The target was a nucleotidyltransferase domain-containing protein from Bacteroidota.

Target sequence: MNIVETVKKEINKISANNDVILFGSRARGDHKRESDWDFLILLGKDAISKKEKKEIRERLYEIELATDQVISSIIHTKSEWEKRAVTPIYQIIKEQGFRA

Starting minibinder: MIYLKEKLTEDEIKKVLKEAIKSSYKLMGIEAKNVDEQVELIINVLKEDPDLEIELYYNDGILVYYFKFDKDKDLFILEKVLRFRNR

Folding the sequences together gives this model.
Amino acid sequence: MNIVETVKKEINKISANNDVILFGSRARGDHKRESDWDFLILLGKDAISKKEKKEIRERLYEIELATDQVISSIIHTKSEWEKRAVTPIYQIIKEQGFRA
Amino acid sequence: MIYLKEKLTEDEIKKVLKEAIKSSYKLMGIEAKNVDEQVELIINVLKEDPDLEIELYYNDGILVYYFKFDKDKDLFILEKVLRFRNR
Repeated sequence: MNIVETVKKEINKISANNDVILFGSRARGDHKRESDWDFLILLGKDAISKKEKKEIRERLYEIELATDQVISSIIHTKSEWEKRAVTPIYQIIKEQGFRA
Repeated sequence: MIYLKEKLTEDEIKKVLKEAIKSSYKLMGIEAKNVDEQVELIINVLKEDPDLEIELYYNDGILVYYFKFDKDKDLFILEKVLRFRNR
């Protein structure tokens, strides 16, 4: 199972206008066998409801069960993500992230 | 799940921000640079937008520190949250 493609497909079902970006050790290629899969999930809408975040997390959990892998996620709207440009994580993902 | 919530002065939050920024760079395998300048930039952004909450990642991403400015009290709010699973 390709986890990156599977995550992108599941997010597409929730919101067609999205970015799914792999980051961390799996994106750099220096991961270990037990390393998390770190994703930035950006939705192209004004706000993300509590119900939507829960649905995203539940779909990611089902992927974890199917693959015996650990998935960590950061979930924002595209506009809210831009407000975090001053942070290290924003700049690191911009440099190292892999868009699905 | 909220782990800890604190109200801090600007001087107190600078110390926390400095360590959280260093931890974020270490997590991503990048050498920290201009940390003091980045601390000041984050403080200014939070002061300019009291509705904004900025997260920084600590301890290999296990802890998430959320930072917000309370303009009415002229204090910063720090929340420390365990970031585990998609459950």

All structures and binding outcomes here were computed predictions, not measurements.

### Variant 1: M28F, I54L

M28, in binder helix 1, lay against target F23, I89 and I92 and made a backbone hydrogen bond to target R28. I54, in strand 2, only grazed target K83, V86 and T87.

The pair gave a predicted gain and became the incumbent. F28 kept the methionine's contacts, reached target G24 and added a backbone hydrogen bond to target Q96. L54 settled against target R84 and T87, while binder L56 left T87. The ring probably filled the hydrophobic patch more fully, although either mutation could have supplied the gain.

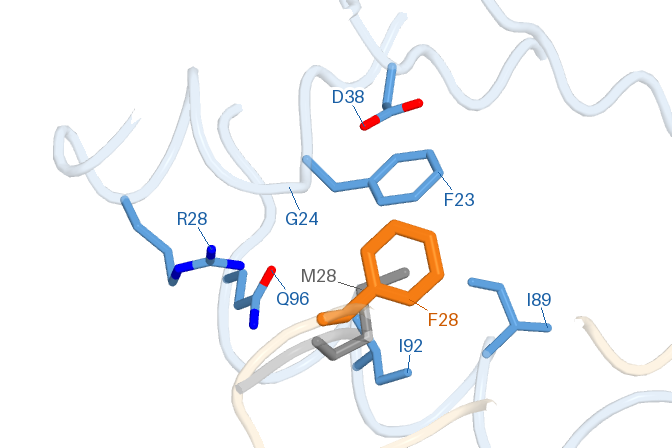
M28F among target F23, G24, I89 and I92, with the old side chain gray, the new one orange and target residues blue. Each close-up shows one of several predicted models, with close polar atoms joined by dashes; the discussion ignores those that don't recur across predictions.

### Variant 2: D49W, L52F

Both positions sat in the loop before strand 2, where D49 formed a salt bridge with target K83 and L52 leaned on the same lysine.

Predicted affinity decreased sharply. Both rings touched target K83, and F52 also reached target R84, but the salt bridge vanished and binder L54 lost R84. Aromatic bulk seemed a poor trade for a charge pair on this basic surface.

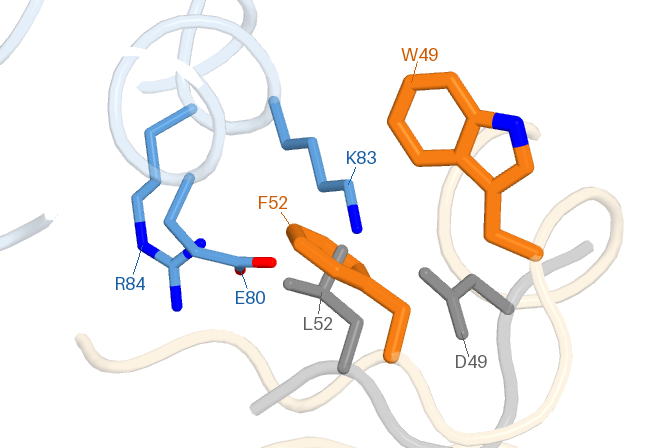
D49W and L52F beside target E80, K83 and R84.

### Variant 3: Q38L, L54Y, R87Y

Q38, in helix 2, hydrogen-bonded to the backbone of target V86 and touched target P88. L54 rested on target R84 and T87, and the terminal R87 brushed target E34.

The result was a large predicted loss, and the binder could not be placed reliably. Leucine cannot make the glutamine's side-chain hydrogen bond, and tyrosine may have been too bulky at 54.

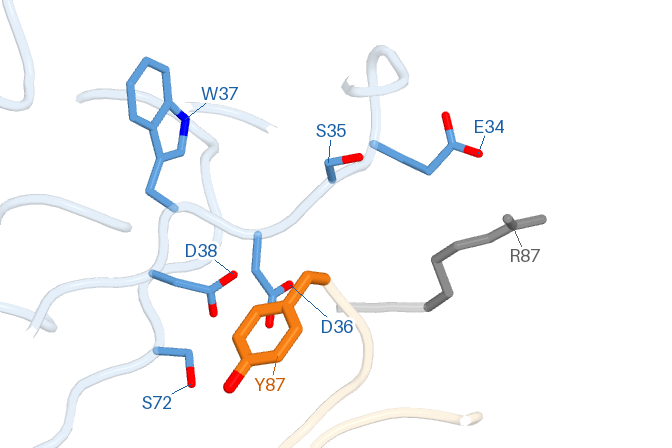
R87Y near target E34, D36 and W37, with the variant laid onto the incumbent's pose.

### Variant 4: I21L, D49Q

I21, in helix 1, contacted target P88, while the loop residue D49 paired with target K83.

This variant was predicted to bind worse. L21 still met target P88, but Q49 hardly reached K83. Binder L56 gained target T87, whereas binder Y25, F28 and Q38 lost links to target I92, R28 and P88, respectively. Both replacements of D49 had now accompanied losses, suggesting that its charge was useful.

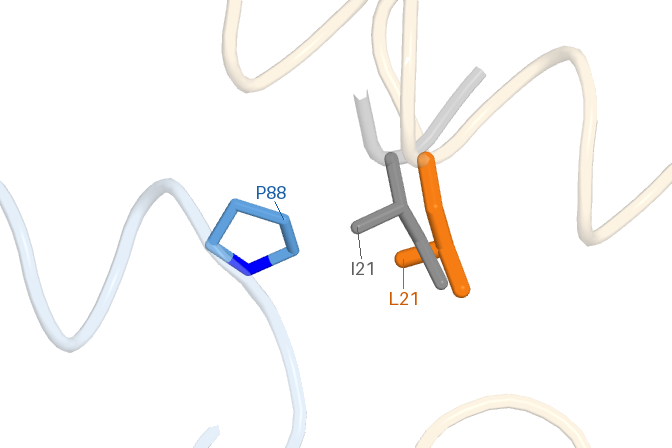
I21L next to target P88.

### Variant 5: L52K, L56Y, Y57E

The loop residue L52 touched target K83. In strand 2, L56 touched target P88, and Y57 covered target I74 and I89.

Predicted affinity fell steeply, and no dependable binding geometry emerged. Plausibly, K52 was repelled by the target's lysine, while E57 put a charge against two hydrophobic side chains.

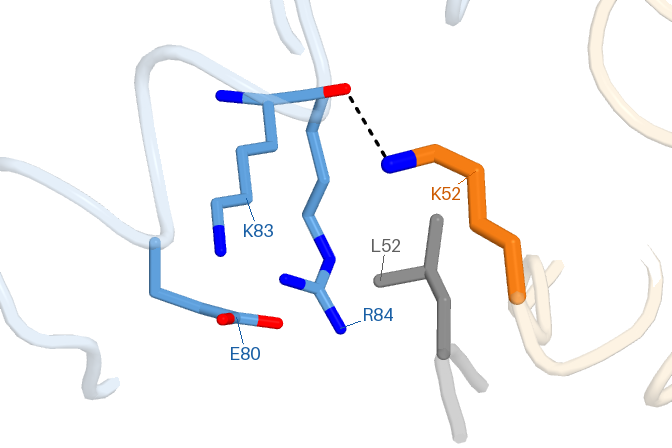
L52K near target E80, K83 and R84.

### Variant 6: L54E, R87N

L54 sat in strand 2 against target R84 and T87, and R87, at the chain end, had only a glancing contact with target E34.

A large predicted loss followed, with the binder's placement uncertain. Glutamate might look like a natural partner for target R84, but the site apparently preferred a nonpolar side chain, perhaps because burying a carboxylate is costly.

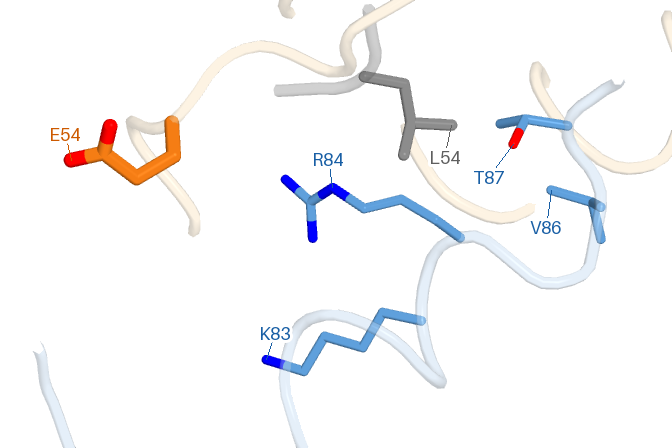
L54E superimposed on the incumbent's pose, beside target K83, R84 and T87.

### Variant 7: R85L, N86M, R87H

These mutations changed the binder's tail. R85 had no lasting target contact, while N86 and R87 only skimmed target D36 and E34, respectively.

Predicted affinity increased, and all three were carried forward. H87 hydrogen-bonded to the backbone of target I71, but neither L85 nor M86 found a steady partner. The new bond was a plausible contributor, though its effect was not isolated.

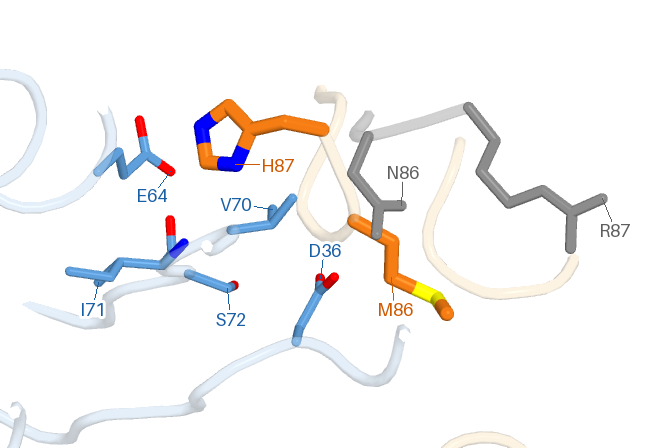
R87H and N86M near target D36, V70 and I71, with the old binder laid onto the new pose.

### Variant 8: Y25L, E55R

Y25, in helix 1, lay across target P88 and I92 and hydrogen-bonded to target Q91. E55, in strand 2, made a hydrogen bond to target H76 and a salt bridge with target R84.

The variant was predicted to bind far worse and yielded no trustworthy complex. Reversing the charge beside target R84 probably turned attraction into repulsion, and leucine lacked the tyrosine's reach and hydroxyl.

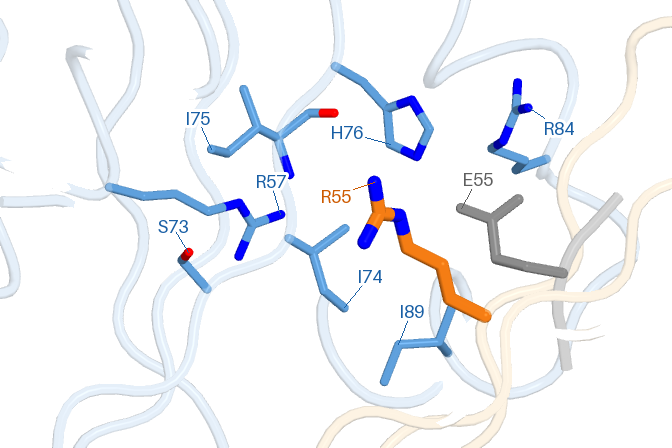
E55R overlaid on the incumbent's pose, near target I74, H76 and R84.

### Variant 9: Y25I, R83G

Y25 linked helix 1 to target P88, Q91 and I92. R83, in the tail, only grazed target S73.

This combination brought a predicted loss. Neither new residue held a steady target contact, and binder L56 lost target P88, although binder L85 picked up target I74. The short, branched isoleucine probably could not span the gap that tyrosine had bridged.

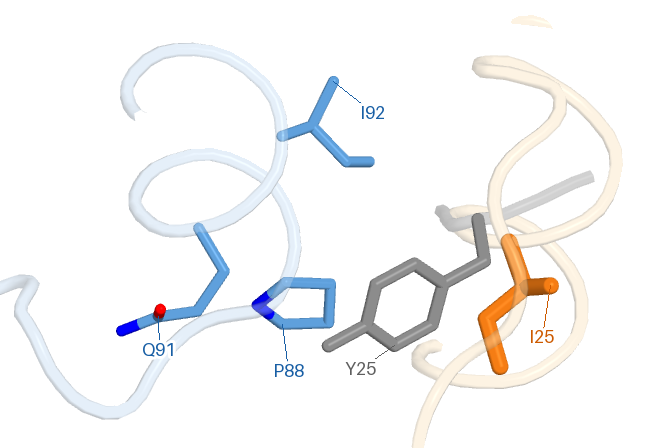
Y25I facing target P88, Q91 and I92.

### Variant 10: F28M, E55Q

F28, in helix 1, nestled among target F23, G24, I89 and I92, while E55 tied strand 2 to target H76 and R84.

Predicted affinity decreased greatly. M28 retained only target F23 and I92, and Q55 merely brushed target I74, H76 and T87. Binder Y25 lost its bond to target Q91 and binder Y57 left target I74, though binder R83 gained a salt bridge with target D36. Glutamine nearly matches glutamate in shape, so the missing charge probably mattered, alongside the missing ring at 28.

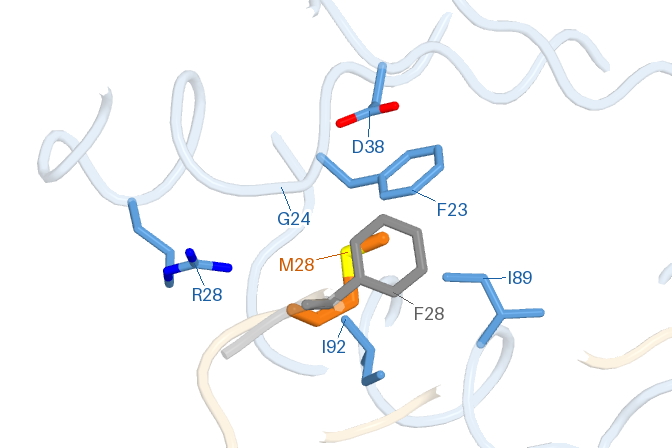
F28M among target F23, G24, I89 and I92.

### Variant 11: L41F, E55Y, L85S

L41, in helix 2, was marginally in contact with target V86. E55 engaged target H76 and R84 from strand 2, and L85 in the tail had no steady partner.

The predicted loss was large, leaving no reliable structure to inspect. Arginine, glutamine and tyrosine at 55 had all accompanied large losses, making removal of the carboxylate the leading suspect.

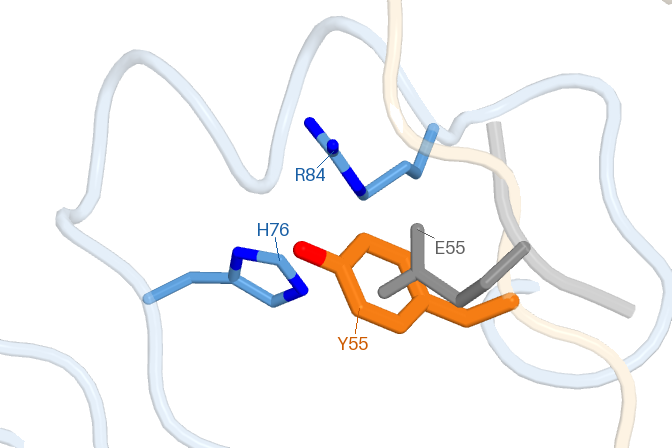
E55Y placed on the incumbent's pose, beside target H76 and R84.

### Variant 12: L54H, R83V

L54 held strand 2 against target R84 and T87, whereas the tail's R83 scarcely reached target S73.

This pair was predicted to bind much worse, with no well-defined docking arrangement. Like tyrosine and glutamate, histidine brought polar atoms to a site that seemed to suit an aliphatic side chain, although R83V may have shared the blame.

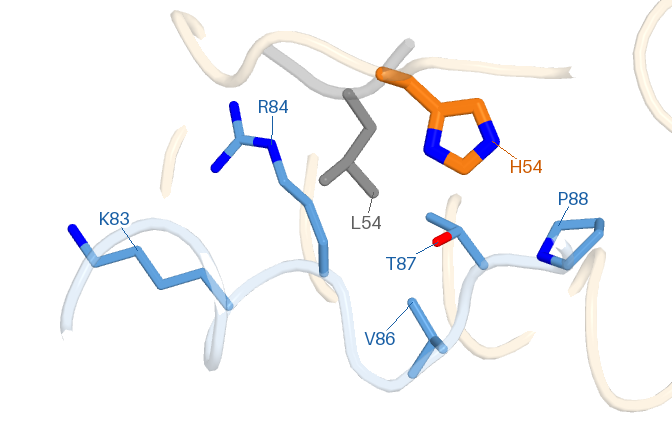
L54H laid onto the incumbent's pose, near target R84, V86 and T87.

### Variant 13: I30V, E53R, R83K

All three were loop positions. I30 touched target I92, E53 made a backbone hydrogen bond to target R84, and R83 skimmed target S73.

Predicted affinity was essentially unchanged, so the incumbent stayed. V30 only grazed target I92 and Q96, K83 hydrogen-bonded to target S72, and binder L56 gained target T87. R53 kept the backbone bond, which needs no particular side chain and may explain why charge reversal was tolerated here.

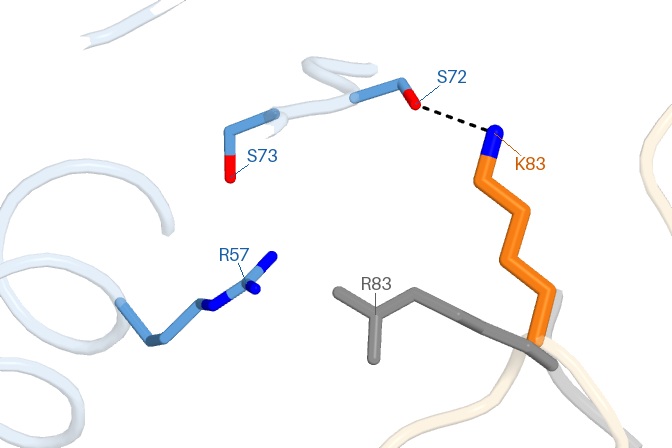
R83K near target R57, S72 and S73.

### Variant 14: I21V, S24M, Y57I

I21 and S24, in helix 1, both met target P88. Y57, in strand 2, lay against target I74 and I89.

The outcome was a predicted loss. V21 kept target P88, and M24 spread over target P88, I89 and I92. However, I57 had no steady contact, and binder F28 lost its backbone bond to target R28. Losing the tyrosine may have outweighed the added packing, or M24 may have crowded F28.

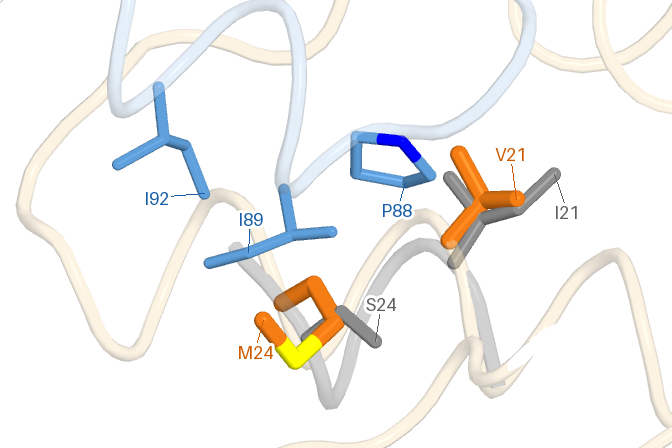
S24M and I21V beside target P88, I89 and I92.

### Variant 15: G29K, I30M

In the loop after helix 1, G29 had no regular target contact, and I30 rested on target I92.

The variant was predicted to bind better and became the incumbent. K29 formed a salt bridge with target D30 and lay along target R28 despite their like charges. M30 kept target I92 and extended to E95, while binder R83 gained a salt bridge with target D36. The longer side chains probably widened the interface enough to offset any repulsion.

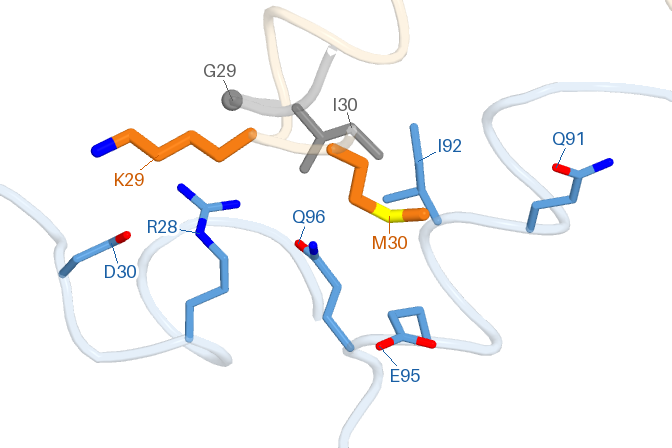
G29K and I30M near target R28, D30, I92 and E95.

### Variant 16: Y3F, N59E

Neither Y3, in strand 1, nor N59, in the loop after strand 2, made a lasting contact with the target.

Predicted affinity dropped sharply, and the binding mode became uncertain. The interface contacts did not explain this, though an effect on the binder's own fold was possible.

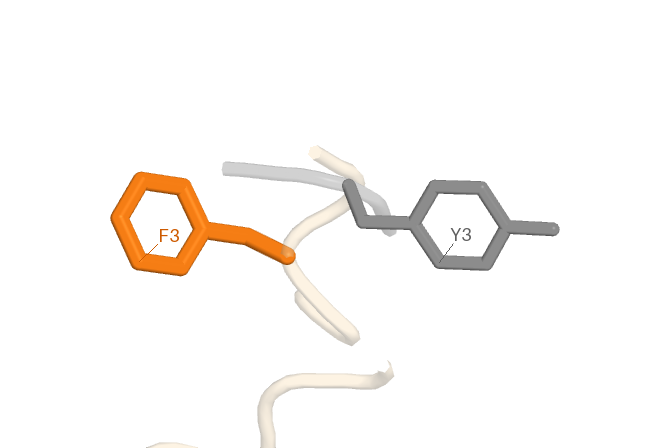
Y3F on the incumbent's pose, with no target residue close enough to draw.

### Variant 17: Y25M, Y57Q

Y25, in helix 1, covered target P88 and I92 and bonded to target Q91. Y57, in strand 2, now touched only target I89.

Replacing both gave a predicted loss. M25 preserved the packing but not the hydrogen bond, and Q57 just brushed target I74. Binder Q38 also lost target P88, and binder R83 lost a salt bridge with target D38. Flexible side chains seemed to be incomplete substitutes for the broad tyrosine rings.

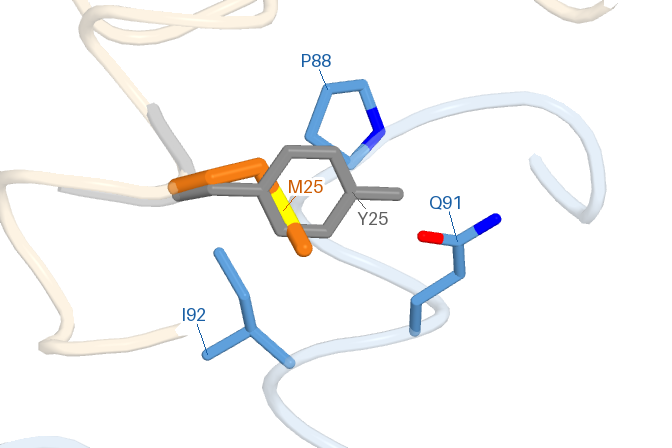
Y25M against target P88, Q91 and I92.

### Variant 18: M30H, L52Q

These loop residues lay in separate parts of the interface, M30 on target I92 and E95, and L52 on target K83.

Predicted affinity decreased. H30 touched target Q91, I92 and E95 and hydrogen-bonded to E95, and Q52 still met target K83. Elsewhere, binder L54 lost target T87, and binder R83 lost its salt bridge with target D36. The new bond may not have repaid those losses and the cost of desolvating two polar side chains.

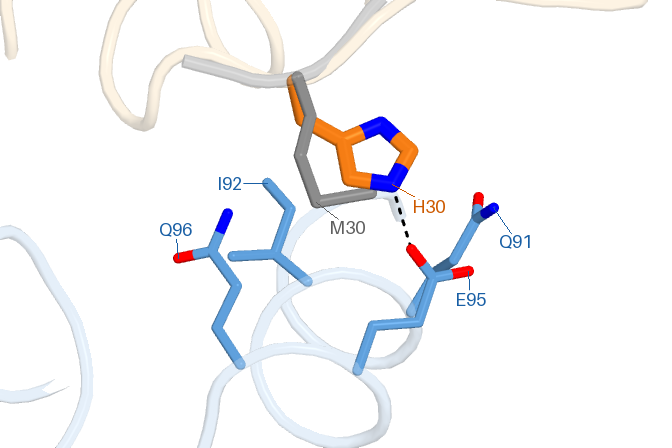
M30H beside target Q91, I92, E95 and Q96.

### The final design and what the predictions favored

Variant 15 was the best overall and was predicted to bind far better than the start, with a confidently modelled interface. It carried M28F, G29K, I30M, I54L, R85L, N86M and R87H.

Final sequence: MIYLKEKLTEDEIKKVLKEAIKSSYKLFKMEAKNVDEQVELIINVLKEDPDLELELYYNDGILVYYFKFDKDKDLFILEKVLRFLMH

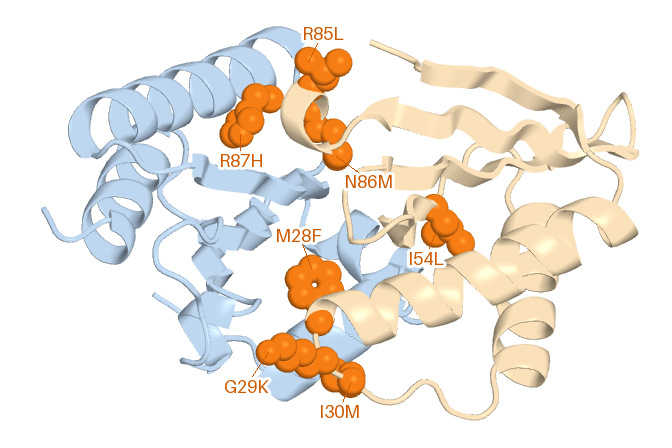
The final complex, with the target pale blue, the binder pale orange and side chains that differ from the start as orange spheres.

Every variant combined mutations, so preferences at single positions remained inferences. The predictions favored broad nonpolar coverage of target F23, V86, P88, I89 and I92. That meant aromatic residues at binder 25, 28 and 57, supported by binder I21, M30, I42, V45 and L56, with leucines at 52 and 54 against target K83, R84 and T87.

Around this core they favored complementary charges: above all binder E55 facing target R84 and H76, then binder D49 facing target K83, K29 facing target D30, and a basic residue at 83 near target D36 and D38. Binder Q38 and H87 added hydrogen bonds to the target's backbone.

The predictions argued against removing the acids at binder 49 and 55, placing polar or aromatic residues at 52 and 54, and giving up the rings at 25, 28 and 57.